# Reading a minibinder interface on a NifX family protein

A phenylalanine near the target's C-terminus offers its aromatic ring at one end of the binding site. The target is a putative Fe-Mo cluster-binding NifX family protein from Pectinatus, and the rest of the site mixes tyrosines and arginines with a beta strand and several acidic side chains.

Target sequence: MSYKIAAASSDGERVDRHFGHADLFYIAEVADDETYQLTGKRTLKSPCRHGIHDLQEMQKAVEVIADCRYVLCEAIGAGAATVLEQCRITPLETDELITKAIENIILYRKRFKKMQCAAPTT

The starting minibinder, 93 residues long: SEERRLAEKYMRDEEALRRFMQDLGRYMKKLREAMGKAGDEEDFAMIYLQGIDHYQKLMAAKSEEERRKFIERLINLHAAVKRLLAEYERRAQ

Modelled complex:
């Protein structure tokens, strides 16, 4: 199955934003053959600087990436993680290059399929 | 923050860090079982492999700032694992 990855990034090269402050997500689409393309970017207004009352702003950010399976951020707070998980978006913390982080997800999914067939980890 | 204070402790106390990592591993095993029973084992695999990645980067860290960063990520992951485990156990009752 194809799936999408959102990367919180200011420059399109490195995952460098906290989810709560991200106003730009770069979107990758991973095809069934495990190739991928960066297919676009999505913007939203920055979350309110007050932060505390902004469940609505957090939900707006989640809605922007609601079709993504994974979101890559430098940091993700517990509140944001809870909302993302409820929407079945897996939050992943990293500060690597977007391309490397995507390749790691593809690799990890490939290894998981082998783990299901092969046996327990040791 | 609490996570930063705890990371400072683990920076200075290798035995405390080792016990923390053992505790994280114990909760990971419990979460794998709970998520597997619910049909969510693929989601567990991503969580587990993120933990492996953070730990490998901790072991390869070249500065105290880098070490602190990855200890903080492992602390955050430990909290997320415990939160998810509690949720899955509640639903299984």
């Amino acid at each position: 199955m194809s799936y999408k990855i959102a990367a919180a990034s200011s420059d399109g090269e490195r995952v460098d934003r906290h989810f709560g402050h991200a106003d730009l997500f770069y979107i990758a689409e991973v095809a069934d053959d495990e190739t991928y393309q960066l297919t676009g970017k999505r913007t939203l207004k920055s979350p309110c600087r007050h932060g505390i009352h902004d469940l609505q702003e957090m939900q707006k950010a989640v809605e922007v990436i609601a079709d993504c399976r994974y979101v890559l951020c430098e940091a993700i707070g517990a509140g944001a993680a809870t909302v993302l998980e409820q929407c079945r978006i897996t939050p992943l913390e990293t500060d690597e290059l977007i391309t490397k982080a995507i390749e790691n997800i593809i690799l990890y999914r490939k290894r998981f399929k082998k783990m299901q067939c092969a046996a327990p980890t040791t | 923050s609490e996570e930063r204070r705890l990371a400072e402790k683990y920076m200075r106390d290798e035995e405390a860090l080792r016990r923390f990592m053992q505790d994280l591993g114990r909760y990971m095993k419990k979460l794998r079982e709970a998520m597997g029973k619910a049909g969510d084992e693929e989601d567990f695999a991503m969580i587990y492999l993120q933990g492996i990645d953070h730990y490998q980067k901790l072991m390869a860290a070249k500065s105290e700032e880098e070490r602190r960063k990855f200890i903080e990520r492992l602390i955050n992951l430990h909290a997320a694992v415990k939160r998810l485990l509690a949720e899955y156990e509640r639903r299984a009752q």

The structures are computed, and every effect on binding is a prediction drawn from the modelled interface, with nothing measured in the laboratory.

The binder begins with helices 3 and 4 against the target. On helix 3, E41, E42 and A45 gather around that phenylalanine, target F112, while M46 and L49 lie against target Y108. Helix 4 reaches target E85 and D95. Each mutant is compared with the baseline, meaning the best design so far.

## 1. R83Q+E87V

This double mutant ranks far higher than the start and becomes the baseline. Both positions lie on helix 4. Binder R83 forms a salt bridge with target E85, whereas glutamine rests on target A78 and T82 and hydrogen-bonds to the latter. Binder E87 has no stable partner, but valine packs against target Q86.

The whole binder shifts, bringing its I47 and D43 up to target E85. Compact, neutral side chains probably suit this target helix, though neither mutation can be credited alone.

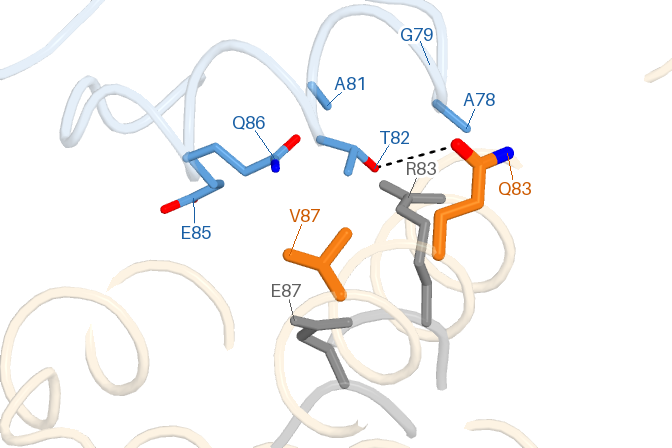
R83Q+E87V beside target A78, T82, E85 and Q86, with old side chains in gray, new ones in orange and target residues in blue. Here and below, any dashes link polar atoms that lie close in one sampled model; the text goes by what most predictions agree on, which may be fewer bonds.

## 2. L84R

The predicted effect of L84R is strongly negative. The leucine, on helix 4, lies against target E85, and with arginine the binder can no longer be placed reliably. A nearby glutamate does not guarantee a salt bridge: this spot likely needs nonpolar packing and has little room for a long, charged group. Leucine stays.

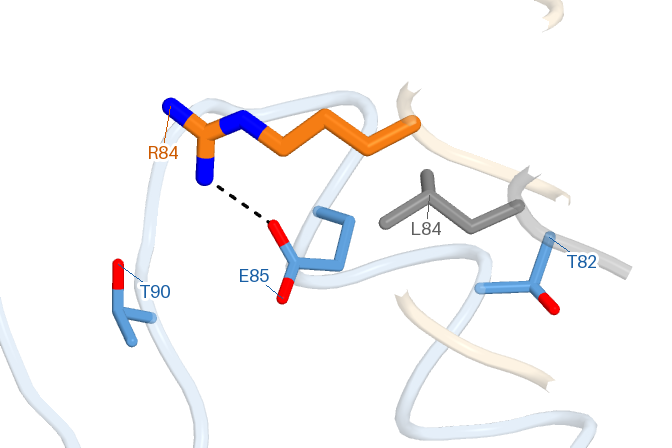
L84R with target T82, E85 and T90.

## 3. D43G

D43G ranks far lower and is dropped. The aspartate on helix 3 forms salt bridges with target R69 and R88, although it also sits near the like charge of target E85. Glycine only grazes R69, and binder I47 loses its packing on E85. Giving up the side chain appears to cost more than relieving the repulsion returns.

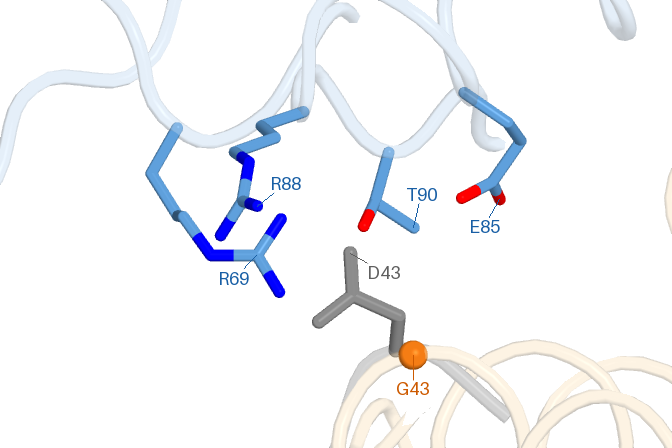
D43G among target R69, E85, R88 and T90.

## 4. D43Q

D43Q is expected to enhance affinity, and it joins the baseline. The aspartate's salt bridges give way to hydrogen bonds with target R88 and with both the side chain and backbone of target E85. An amide can donate and accept hydrogen bonds without carrying a charge, which plausibly suits a patch where acidic and basic groups sit together.

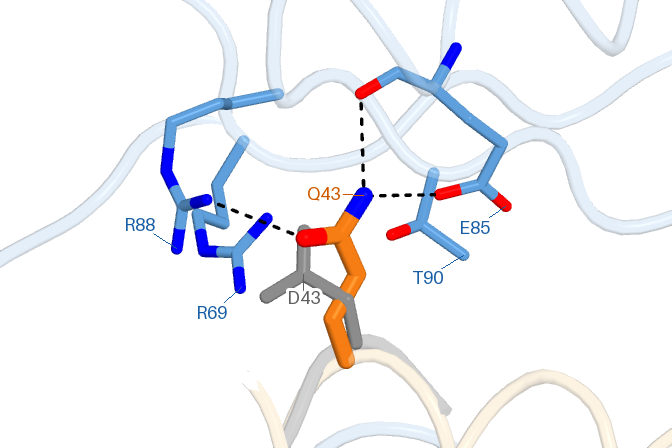
D43Q among target R69, E85, R88 and T90.

## 5. E42W

With E42W, the design ranks far lower, so glutamate remains. This helix 3 residue pairs with target R109 and leans on target F112. Tryptophan packs against both but cannot form the salt bridge. Either the lost charge or the added bulk could be responsible, and this mutant alone does not separate them.

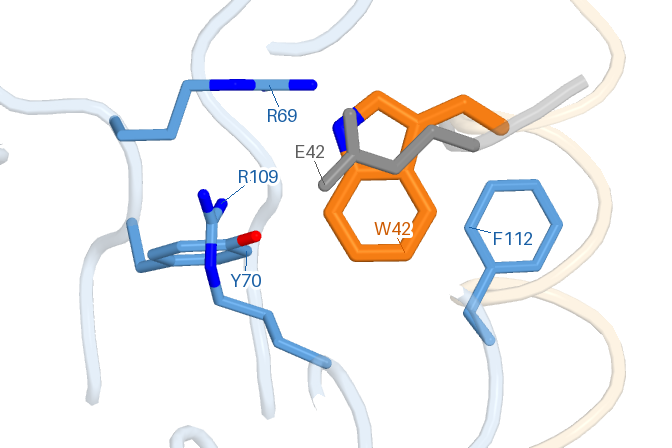
E42W near target R69, Y70, R109 and F112.

## 6. I47N+V87Q

I47N+V87Q is expected to reduce affinity sharply, and neither mutation is kept. On helix 3, asparagine replaces the isoleucine's packing on target E85 with a hydrogen bond. On helix 4, glutamine still touches target Q86 and adds a hydrogen bond to it. Elsewhere, binder E42 gains a bond to target Y70, while binder Q50 loses one to the backbone of target P91.

Polar groups must shed water to meet, so the new bonds may not repay the loss of nonpolar surface. Each mutation's share is unknown.

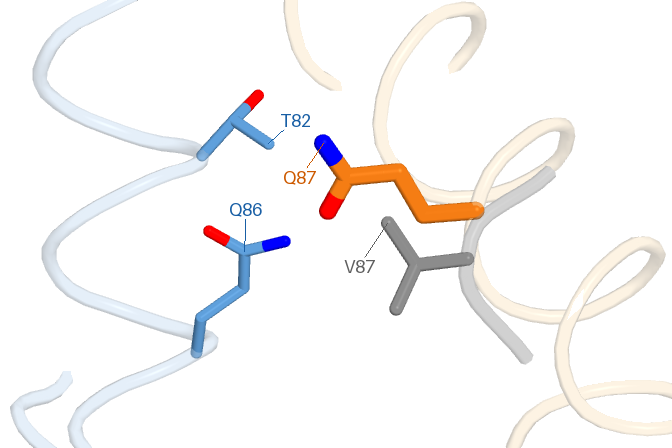
The V87Q mutation beside target T82 and Q86.

## 7. K69I+R91M

This pair has a large negative predicted effect, leaving the baseline unchanged. On helix 4, K69 forms a salt bridge with target D95, and R91 just brushes target Q86. Neither replacement holds a lasting contact. The missing salt bridge is the most visible explanation, but exposed hydrophobic surface at either position may also contribute.

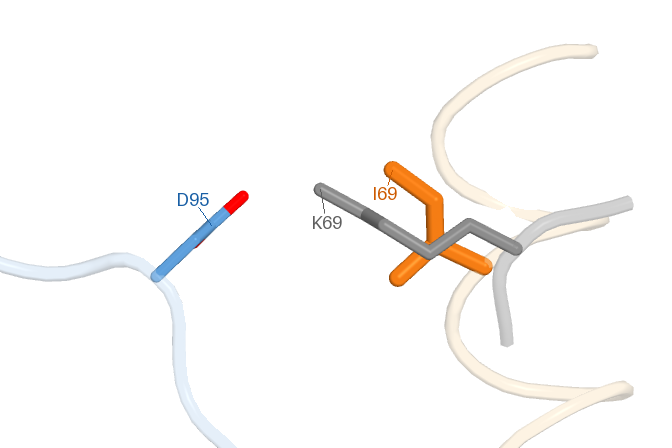
The K69I mutation with target D95.

## 8. Q43S

Q43S ranks lower than the baseline, and glutamine is retained. Serine hydrogen-bonds to target R69 but gives up the bonds to target E85 and R88. Binder I47 also leaves E85, and binder Q50 loses its bond to target P91. Being neutral and polar is apparently not enough at position 43, where reach seems to matter too.

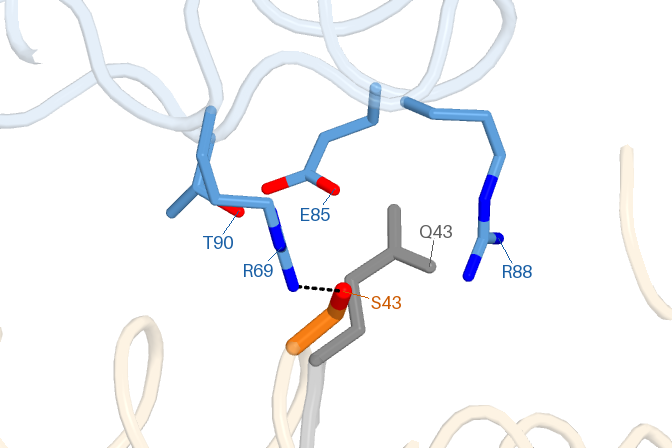
Q43S among target R69, E85, R88 and T90.

## 9. V87L

The predicted effect of V87L is negative. Both side chains pack on target Q86, and the only contact lost is the distant bond from binder Q50 to the backbone of target P91. The longer leucine may nudge the binder out of position, though the local contacts show no clear cause. Valine is kept.

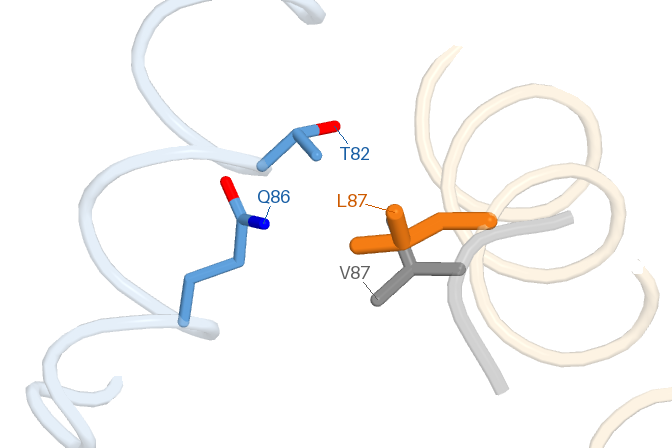
V87L beside target T82 and Q86.

## 10. F44L

F44L ranks far lower and is set aside. Neither residue at this helix 3 position touches the target consistently, yet the bond between binder Q50 and target P91 again disappears. Direct contacts do not explain the result. The ring may support the binder's own fold.

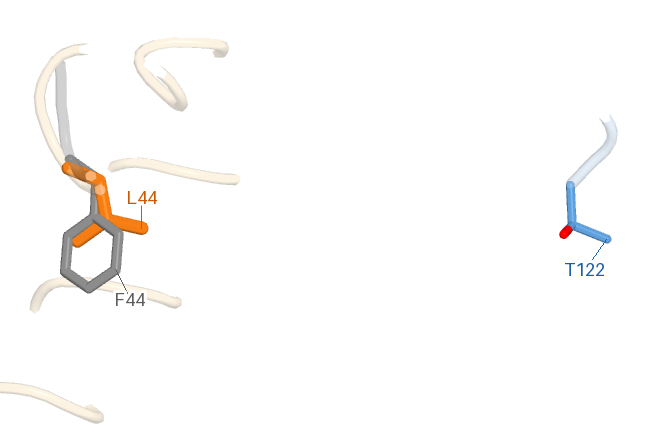
F44L shown with target T122.

## 11. Y48L+Q50M

Together these mutations are expected to reduce affinity, so the baseline stands. Both are on helix 3, where position 48 has no persistent target contact before or after. Binder Q50 hydrogen-bonds to the backbone of target P91 and E93 while lying on target L92. Methionine preserves only the packing. A strand's exposed backbone probably favors an amide partner, although an indirect effect of Y48L cannot be excluded.

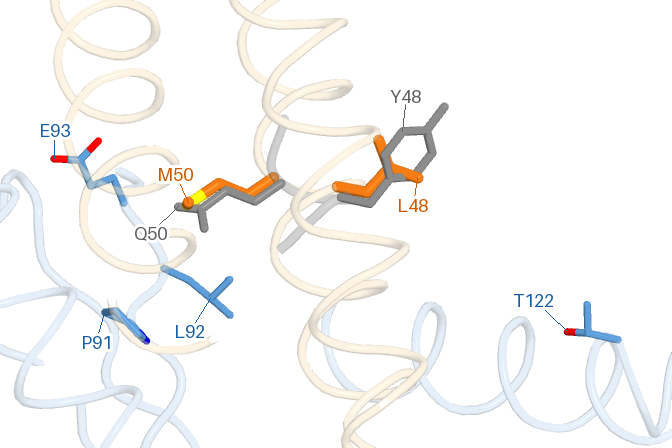
Y48L+Q50M with target P91, L92, E93 and T122.

## 12. I47H

For I47H, the predicted effect is strongly negative, and isoleucine stays. Histidine keeps the packing on target E85 and adds a hydrogen bond to it. However, binder Q43 and Q50 lose their bonds to the backbone of target E85 and P91, respectively, and binder Q83 no longer packs on target T82. The rigid ring seems to gain a local bond at the expense of the wider fit.

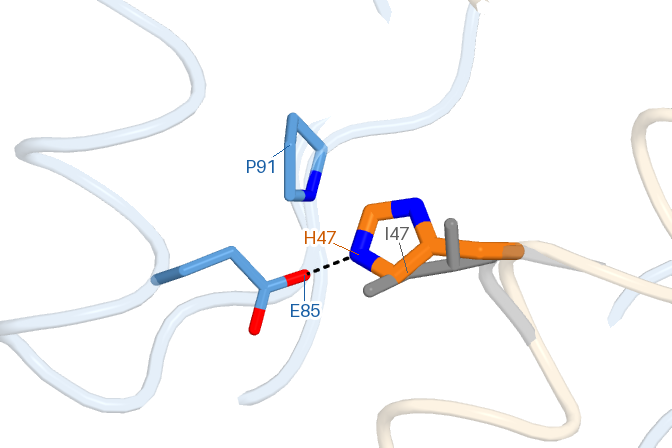
I47H near target E85 and P91.

## 13. R73E

R73E ranks far lower and is not carried forward. From helix 4, the arginine hydrogen-bonds to the backbone of target E74 and lies along target E93 and T94. With glutamate, no dependable bound arrangement emerges. Repulsion is the likely cause, since target E74, E93 and D95 make this region acidic.

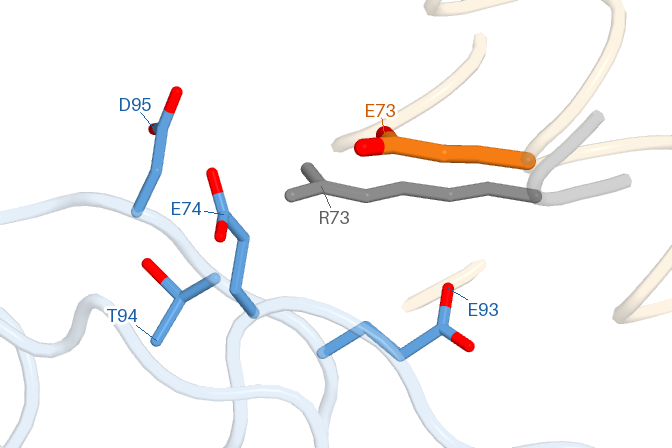
R73E facing target E74, E93, T94 and D95.

## 14. R73K

The predicted effect of R73K is about neutral, and the baseline keeps arginine. Lysine preserves the bond to target E74 and the packing on target E93, adding a salt bridge to E93 but leaving target T94. Other contacts rearrange: binder M46 meets target T90, for example, while binder I47 leaves target E85. Taken with R73E, this suggests that positive charge matters more than which basic residue supplies it.

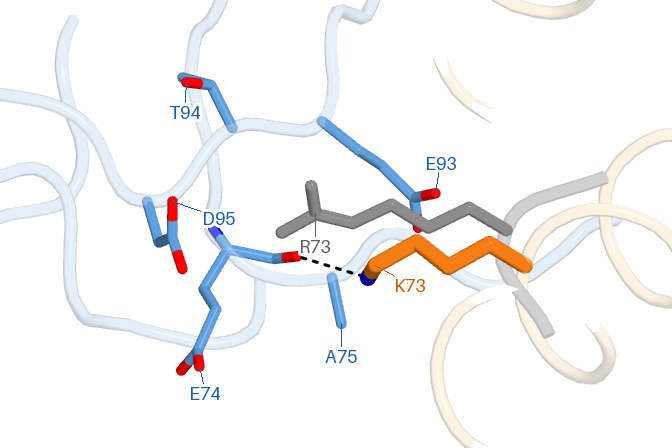
R73K facing target E74, A75, E93, T94 and D95.

## 15. N76R

N76R ranks higher and enters the baseline. The asparagine on helix 4 only skims target I76, A78 and E93, whereas arginine forms a salt bridge with E93. The longer, positive side chain probably helps because it reaches an acidic partner without sacrificing a substantial contact.

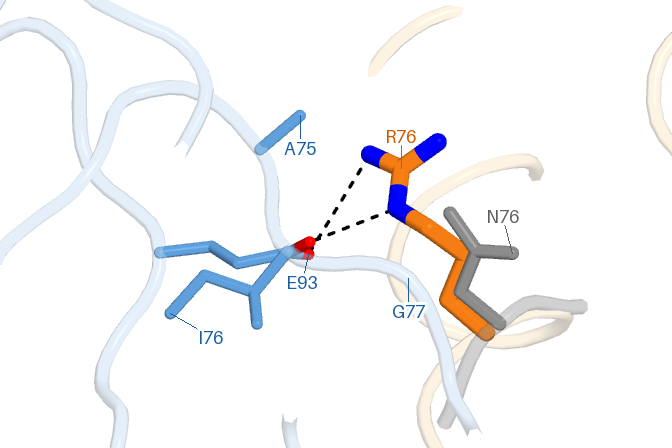
N76R near target A75, I76, G77 and E93.

## 16. E42T

E42T leaves predicted affinity about unchanged and is not adopted. Threonine gives up the salt bridge to target R109 and the packing on target F112, making only glancing contact with target R69 and Q116. The salt bridge thus appears dispensable, which points to bulk as the likelier problem with E42W.

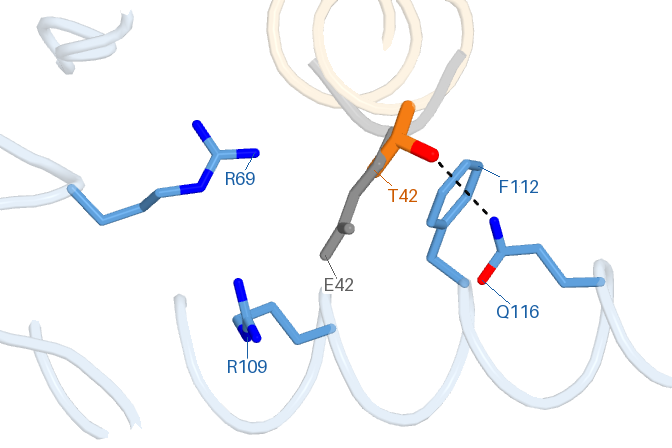
E42T near target R69, R109, F112 and Q116.

## What the target wants from a binder

The best design overall is D43Q+N76R+R83Q+E87V. It ranks far higher than the start, and its interface is predicted with confidence.

Final sequence: SEERRLAEKYMRDEEALRRFMQDLGRYMKKLREAMGKAGDEEQFAMIYLQGIDHYQKLMAAKSEEERRKFIERLIRLHAAVKQLLAVYERRAQ

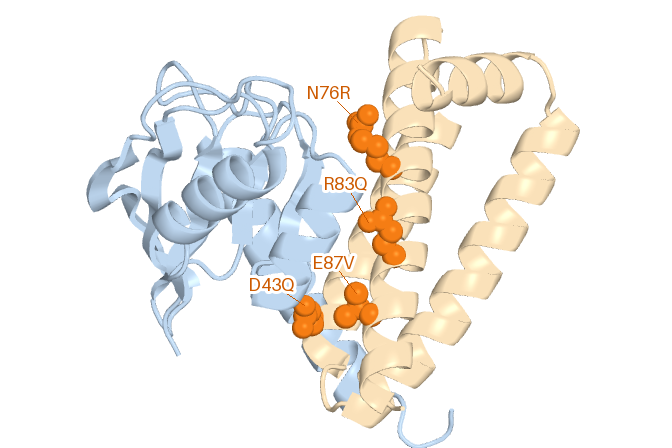
The final complex, with the target in pale blue, the binder in pale orange and the side chains that differ from the start as orange spheres.

Along the target helix running from A78 to Q86, the predictions favor neutral side chains of well-matched size. Binder Q43 and Q83 supply hydrogen bonds to target E85 and T82, while binder I47, L84 and V87 provide aliphatic packing. Around the target's acidic E93 and D95, they favor positive charge: arginine at binder position 76, arginine or lysine at 73, and probably lysine at 69.

On helix 3, Q50 appears worth keeping for its bonds to the target strand, and F44 is favored despite having no steady target contact. Binder A45, M46 and L49 cover the target's aromatic patch of Y70, Y108 and F112, although no mutant tests them.

The predictions disfavor an acid at binder position 73, arginine at 84, tryptophan at 42, histidine at 47, leucine at 87, and glycine or serine at 43. Across the site, they appear to reward an added hydrogen bond only when the surrounding fit is preserved.